# Reshaping a nanobody against a fungal Ser/Thr phosphatase

The target, a Ser/Thr protein phosphatase sequence from Sordariomycetes: MDLTPTRVISHLLRHHGIPMVVAGELVLNYYNVPRVCHDIEICVPQSCSLEAARLLCSTSLFEPCQLDQQALDNYTEYKRGLPRVRTTDWVNPPQAAVILPASLYGLDPIEKVLVPPVSGPNIHMSKELAHLERRDMTSLPLPRLAPFLRGLAQRYLDSQDDMAMIAVEQLVDGLNLDEAWVQRNLAGSSPALFALVMKQVANKASRIDYVSDNKVTCFIGHQAEADAVRLIPGFE

The starting nanobody: EVQLVESGGGLVQAGGSLGLSCSASGLTSEILMVGWYRQAPGKQREFVARIRRNGDTRYADTVKGRFTISRDNAKNTVYLQMNSLKPEDTAVYYCSSILPGMESYWGQGTLVTVSS

Predicted structure:
Amino acid sequence: MDLTPTRVISHLLRHHGIPMVVAGELVLNYYNVPRVCHDIEICVPQSCSLEAARLLCSTSLFEPCQLDQQALDNYTEYKRGLPRVRTTDWVNPPQAAVILPASLYGLDPIEKVLVPPVSGPNIHMSKELAHLERRDMTSLPLPRLAPFLRGLAQRYLDSQDDMAMIAVEQLVDGLNLDEAWVQRNLAGSSPALFALVMKQVANKASRIDYVSDNKVTCFIGHQAEADAVRLIPGFE
Amino acid sequence: EVQLVESGGGLVQAGGSLGLSCSASGLTSEILMVGWYRQAPGKQREFVARIRRNGDTRYADTVKGRFTISRDNAKNTVYLQMNSLKPEDTAVYYCSSILPGMESYWGQGTLVTVSS
């Protein structure tokens, strides 16, 4: 995975005063979920979605890109109708990005959901991003875990979006979330949302894959790793 | 390599029944969700039914009460029982599966023709 297109998007939008937060598979990888990354996913305020796409395409770096209707599947249906761009010839193969309203996943207002700036040389990163430069990742506007997970859970409750529910399950497993975390971070949420996430915590062992060697959760091999992922900025 | 193979398609009279199956091979992890989709000539592919690893099911409104999705975890096979078939159900039926990395796999499709 190469962060350069994502960092270019972040720079362009910031320069023009458009708030953004990264979402999607990259954020799941950041929180130790072993996703394959497809489109770059960028959340902006709903009023800015078309402006953000137009701005990116006003450069020589991006062009409009339609999602192929014939290639739609379970994980891409939520992208239907959203603004989409792709890199031009400076990235090979081309990298697509989709622009989402932050309100779609409860990430509004964006300034209240960002991981605080981190300093120092010892920033923990998930194994899914171990091949990347820490500064490149921490320079991106990333959502804190609690708002990100809460927004996905709420989307499932509102629309029965199975992709959102799978993402919630995977965050619980990627970070070995426990009842204490749910109590601290979700006690103020609706009873339905609290119960939904607590059920996923209770079911961690049932999701361990008999094909892999992971033993703590389906995504965590041993306890030292389970302890380390709690140090990822944004976990709290 | 993960491969999905649909079977059970064919020609059936309106009001009749047909069972489809989707068998998976080459798995390196458990499948999180299996869905059935269909595409009639000249139309977009549409959702029919899906079953999650935990057994939860969902159906398109157009097939509720007539179609049943089920799974046999020991055989890595998902079934779609289609009852009370209508000419509008004529389509190529595809299964799709999603693995933990959200890699999606599709079968080649099986044709179901419902004659009046």

The site combines a helical stretch, where the target's acidic D162 and E169 flank hydrophobic M163 and I166, with loops bearing V36, N74, Y75 and F219. At the start, the binder's CDR2 arginines R50 and R58 form salt bridges with target D162, while CDR3 lies against those loops. Numbering is sequential along each chain, with no antibody scheme applied.

All structures and binding changes here are computed predictions, untested by experiment. Each candidate is built from the running best and compared with it.

## M102K

Putting lysine at CDR3 position 102 gives a candidate that underperforms the start in silico. The methionine rests against target R35 and M163, whereas the lysine variant cannot be placed reliably. A positive charge may be unwelcome between an arginine and a hydrophobic side chain.

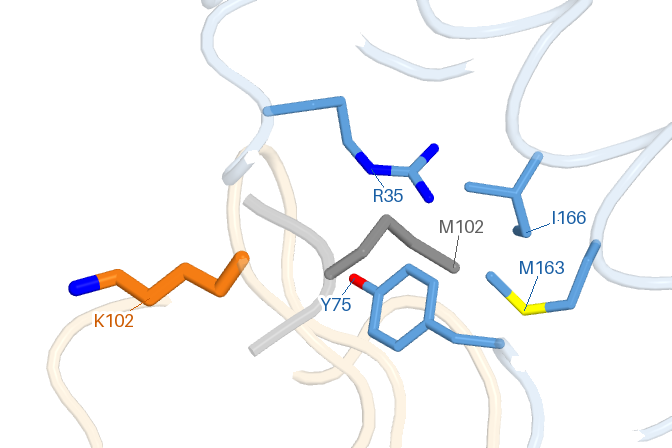
M102K, with the old side chain in gray, the new one in orange and target R35, Y75, M163 and I166 in blue. In every panel, a dashed line is a polar contact in that particular model; the text goes by what most predictions agree on, which may be fewer bonds.

## S96I

S96I, at the base of CDR3, underperforms in silico. The serine has no consistent contact with the target, and the isoleucine variant yields no trustworthy complex, so contacts cannot explain the loss.

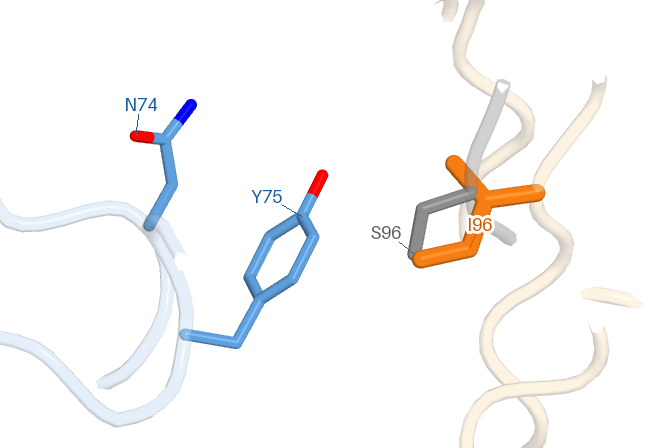
S96I with target N74 and Y75.

## R52K

With R52K in CDR2, the candidate underperforms in silico. The arginine only grazes target Y156, D162, M165 and E169, yet with lysine the binding arrangement becomes uncertain. Since both are positive, arginine's reach or its broad hydrogen-bonding tip may matter.

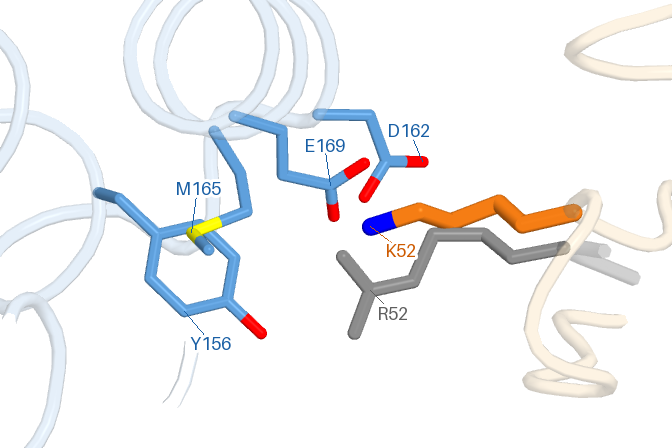
R52K beside target Y156, D162, M165 and E169.

## S29N/R50G

The double replacement S29N/R50G underperforms heavily in silico, leaving the start as the running best. In CDR1, S29 merely brushes target D209 and V211, while R50 forms a salt bridge with target D162. Glycine cannot supply that bridge, making it the likelier cause, although the replacements are not separated and no dependable complex emerges.

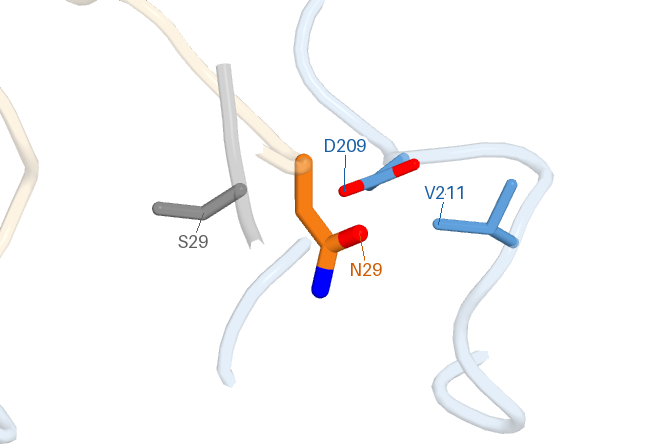
S29N near target D209 and V211.

## L32I/P100I

L32I/P100I, spanning CDR1 and CDR3, outperforms the start in silico and becomes the running best. Where L32 only skims target I166 and Q170, I32 sits against I166. Position 100 keeps its backbone hydrogen bond to target Q170 and its contact with target F219.

Elsewhere, binder I98 now meets target Y75, and binder M102 meets target I166. Like charges also move apart: binder E30 from target D209, and binder R53 from target R207. Better hydrophobic fit and less repulsion could both contribute, but neither replacement can be credited alone.

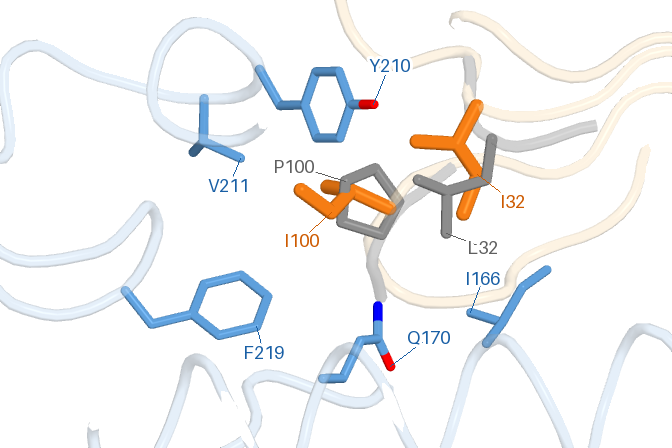
L32I/P100I with target I166, Q170, Y210, V211 and F219.

## E30R

Reversing a CDR1 charge with E30R outperforms the running best in silico, and the replacement is carried forward. Neither side chain holds a steady contact in this background, so contacts leave the gain unexplained. A longer-range attraction to the site's acidic residues is one possibility.

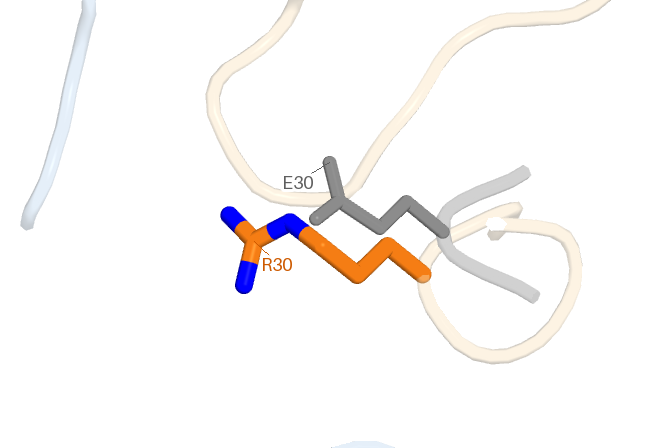
E30R, with no target residue close enough to be drawn.

## I32M/N54Y

I32M/N54Y underperforms by a wide margin in silico. Methionine gives up the isoleucine's packing against target I166 and only grazes that residue and E169. In CDR2, Y54 reaches target R207 where asparagine had no steady partner, and binder S104 gains contact with target Y75. These additions may not repay the looser fit at position 32, or the tyrosine may carry its own cost.

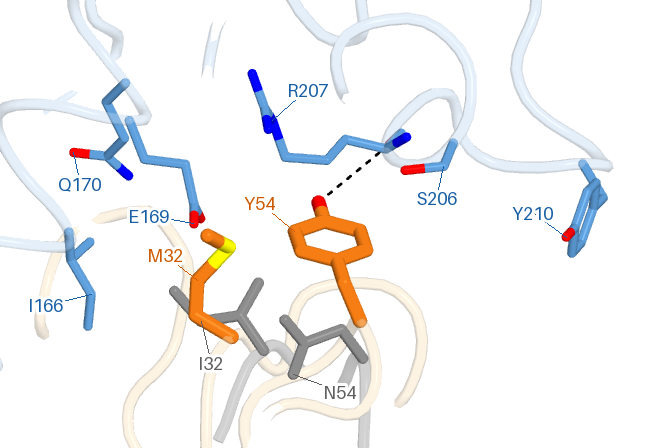
I32M/N54Y with target residues including I166, E169 and R207.

## I32T/I100Y

The candidate carrying I32T/I100Y strongly underperforms in silico. Threonine is branched like isoleucine but smaller and polar, and it loses target I166, making only slight contact with E169. Y100 retains the interactions with target Q170 and F219, while binder I98 picks up target M163. Lost hydrophobic packing at position 32 is a plausible cause, though tyrosine's bulk cannot be excluded.

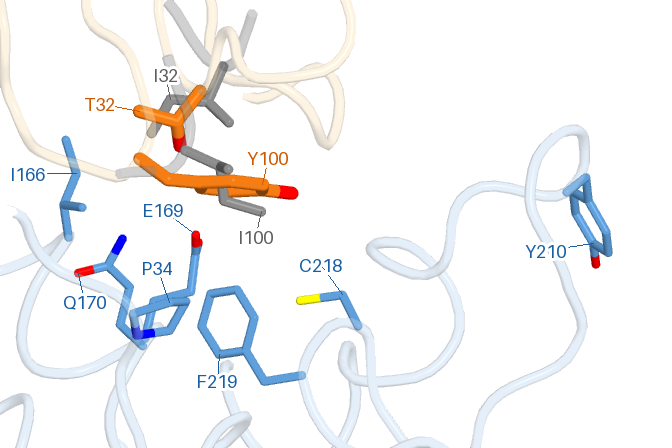
I32T/I100Y with target residues including I166, E169, Q170 and F219.

## M102G

Removing a CDR3 side chain through M102G greatly outperforms the running best in silico, and this candidate takes its place. Methionine's packing against target R35, Y75, M163 and I166 disappears, but the backbone hydrogen bond to Y75 survives.

New contacts appear farther away. Binder R45 and R58 hydrogen-bond to the backbones of target A71 and Q160, respectively, and binder Y94 settles against target L72. Glycine's small size and flexibility may let the whole nanobody seat better, including its framework. A side chain can be well surrounded and still be costly.

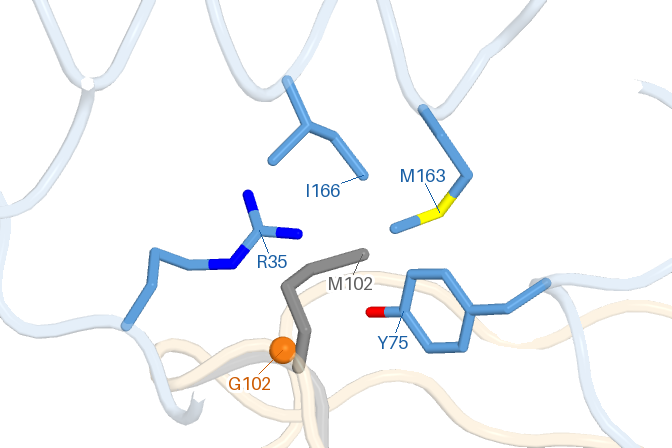
M102G among target R35, Y75, M163 and I166.

## R50Y/G102Y

With R50Y/G102Y, the design underperforms sharply in silico. Y50 still touches target D162, but a neutral hydrogen bond replaces the salt bridge. Y102 lies against target R35, Y75, M163 and I166 without the backbone bond to Y75. Binder M33 also loses contact with target D162, and binder S104 its hydrogen bond to target N74. Both the missing charge and the restored bulk may contribute.

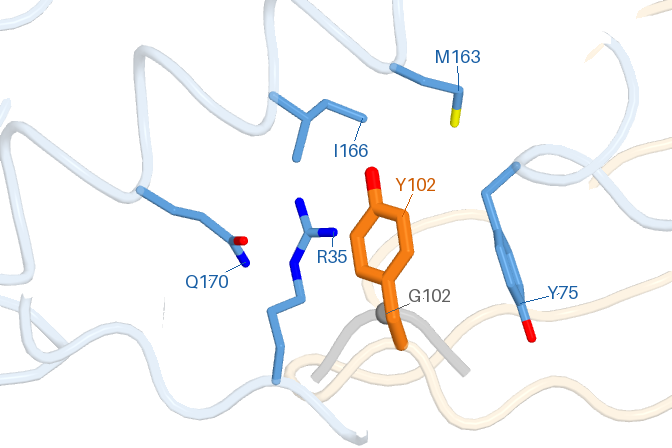
G102Y with target R35, Y75, M163, I166 and Q170.

## G102M/E103N

In silico, the CDR3 pair G102M/E103N substantially underperforms. Methionine returns to target R35, M163 and I166, and the backbone bond to target Y75 is lost. N103 leans on target V36 just as glutamate does. Binder R45, Y94 and I98 lose their respective contacts with target A71, L72 and N74. This partly reverses the gains seen with glycine, suggesting that bulk at 102 disturbs seating, although E103N may share responsibility.

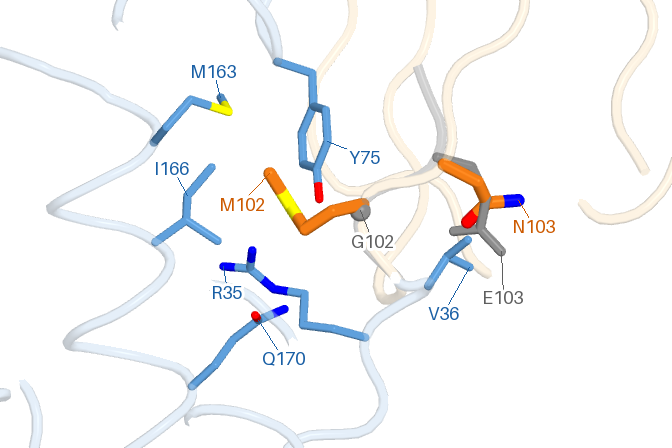
G102M/E103N with target residues including R35, V36, Y75 and M163.

## I100L

I100L performs about level with the running best in silico, so isoleucine stays. Leucine preserves both the packing against target F219 and the hydrogen bond to target Q170. That tolerance makes chemical sense: the side chains are similarly sized and hydrophobic, and the bond comes from the binder's backbone.

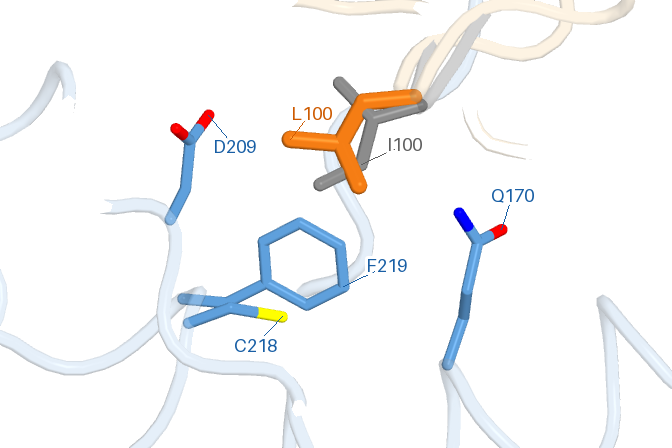
I100L beside target Q170, D209, C218 and F219.

## R58V

Valine in place of CDR2's R58 markedly underperforms in silico. The arginine lies along target Q160, hydrogen-bonds to its backbone and side chain, and forms a salt bridge with target D162. Short, nonpolar valine holds no steady contact. Binder Y37 gains a bond to target D162 and binder I98 reaches target I166, but binder R45 and R52 lose contacts. As a lone replacement, this is good evidence that the arginine's polar network matters in the model.

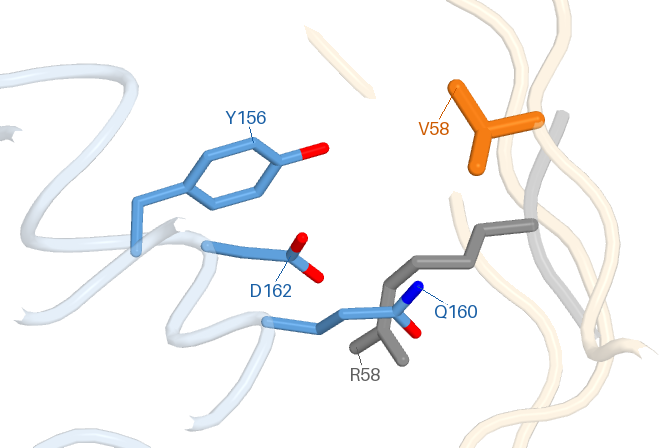
R58V with target Y156, Q160 and D162.

## I32W/M33V

The neighboring CDR1 replacements I32W/M33V underperform severely in silico. Tryptophan spreads beyond target I166 to E169, Q170, R207, C218 and F219, hydrogen-bonding to E169. V33 keeps the methionine's contact with target I166 but loses D162.

The nanobody also shifts. Its Y37 gains contacts with target N74 and Y75, while its R45 releases target A71 and L72 and its R52 leaves target I166. The large ring may win local contacts at the expense of overall fit, though its effect cannot be separated from valine's.

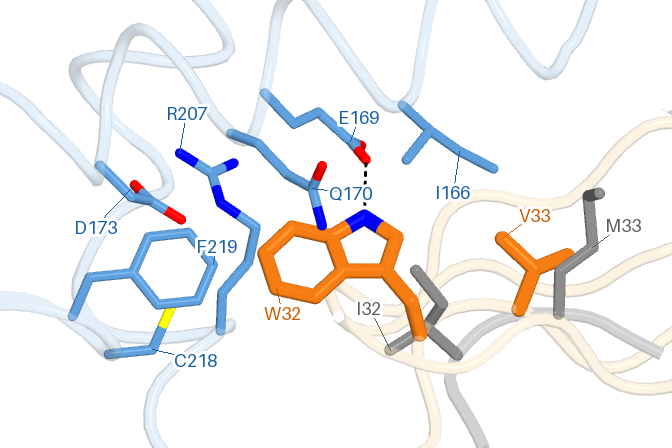
I32W/M33V with target residues including I166, E169, R207 and F219.

## R52W

R52W in CDR2 underperforms by a large margin in silico. In the running best, R52 rests on target I166 and forms a salt bridge with target E169. Tryptophan keeps the packing but cannot pair charges. Binder M33 also leaves target I166, and binder R45 and R58 lose their bonds to the backbones of target A71 and Q160, though R58 gains one to target Y156. Together with R52K, this suggests that the position needs both arginine's charge and its shape.

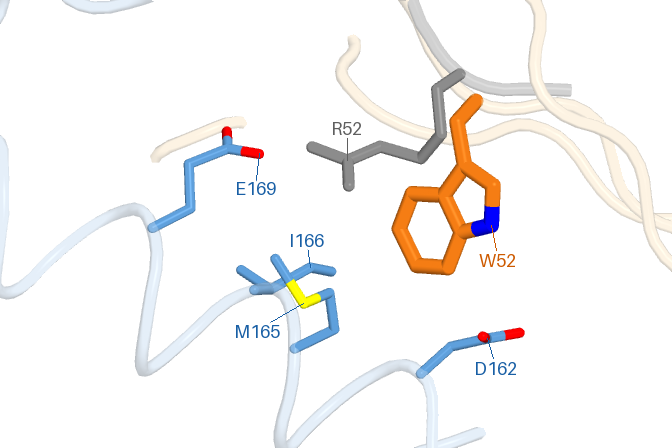
R52W beside target D162, M165, I166 and E169.

## The overall best design

The best design carries E30R/L32I/P100I/M102G and far outperforms the start in silico, with a confidently predicted interface.

Its sequence: EVQLVESGGGLVQAGGSLGLSCSASGLTSRIIMVGWYRQAPGKQREFVARIRRNGDTRYADTVKGRFTISRDNAKNTVYLQMNSLKPEDTAVYYCSSILIGGESYWGQGTLVTVSS

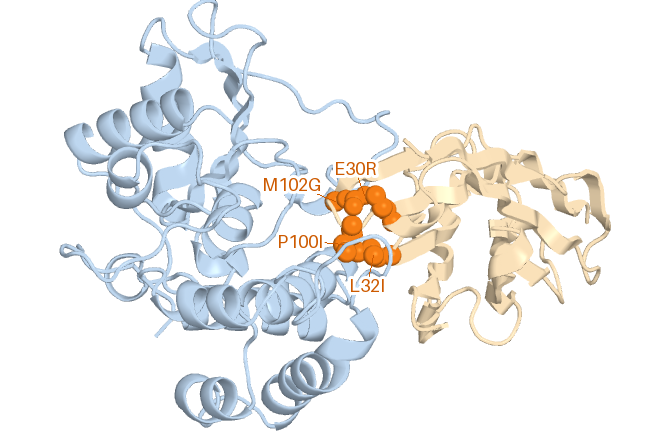
The final complex, with the target in pale blue, the binder in pale orange and side chains that differ from the start as orange spheres.

## What this target wants from a binder

The predictions favor arginines facing the target's acidic helix: binder R50 and R58 at target D162, with R58 also holding Q160, and binder R52 at target E169. Single replacements support R52 and R58, while the evidence for R50 comes from pairs. Arginine is also preferred to glutamate at binder position 30, without a clear partner.

They also favor medium-sized hydrophobic side chains, with binder I32 and M33 against target I166, and isoleucine or leucine at binder position 100 against target F219. CDR3 does best with glycine at 102, while the backbone of binder positions 100, 101 and 102 bonds to target Q170, V36 and Y75. Framework residues Y37, R45, Y94 and W106 extend the modelled interface along the target loop from Q70 to N74.

The predictions argue against replacing the interface arginines of CDR2, adding bulk at binder position 102 or putting isoleucine at 96. Methionine, threonine and tryptophan at 32 also look unfavorable, though each appears only in a pair. Throughout, a new local contact seems to be worth less than keeping the whole nanobody well seated.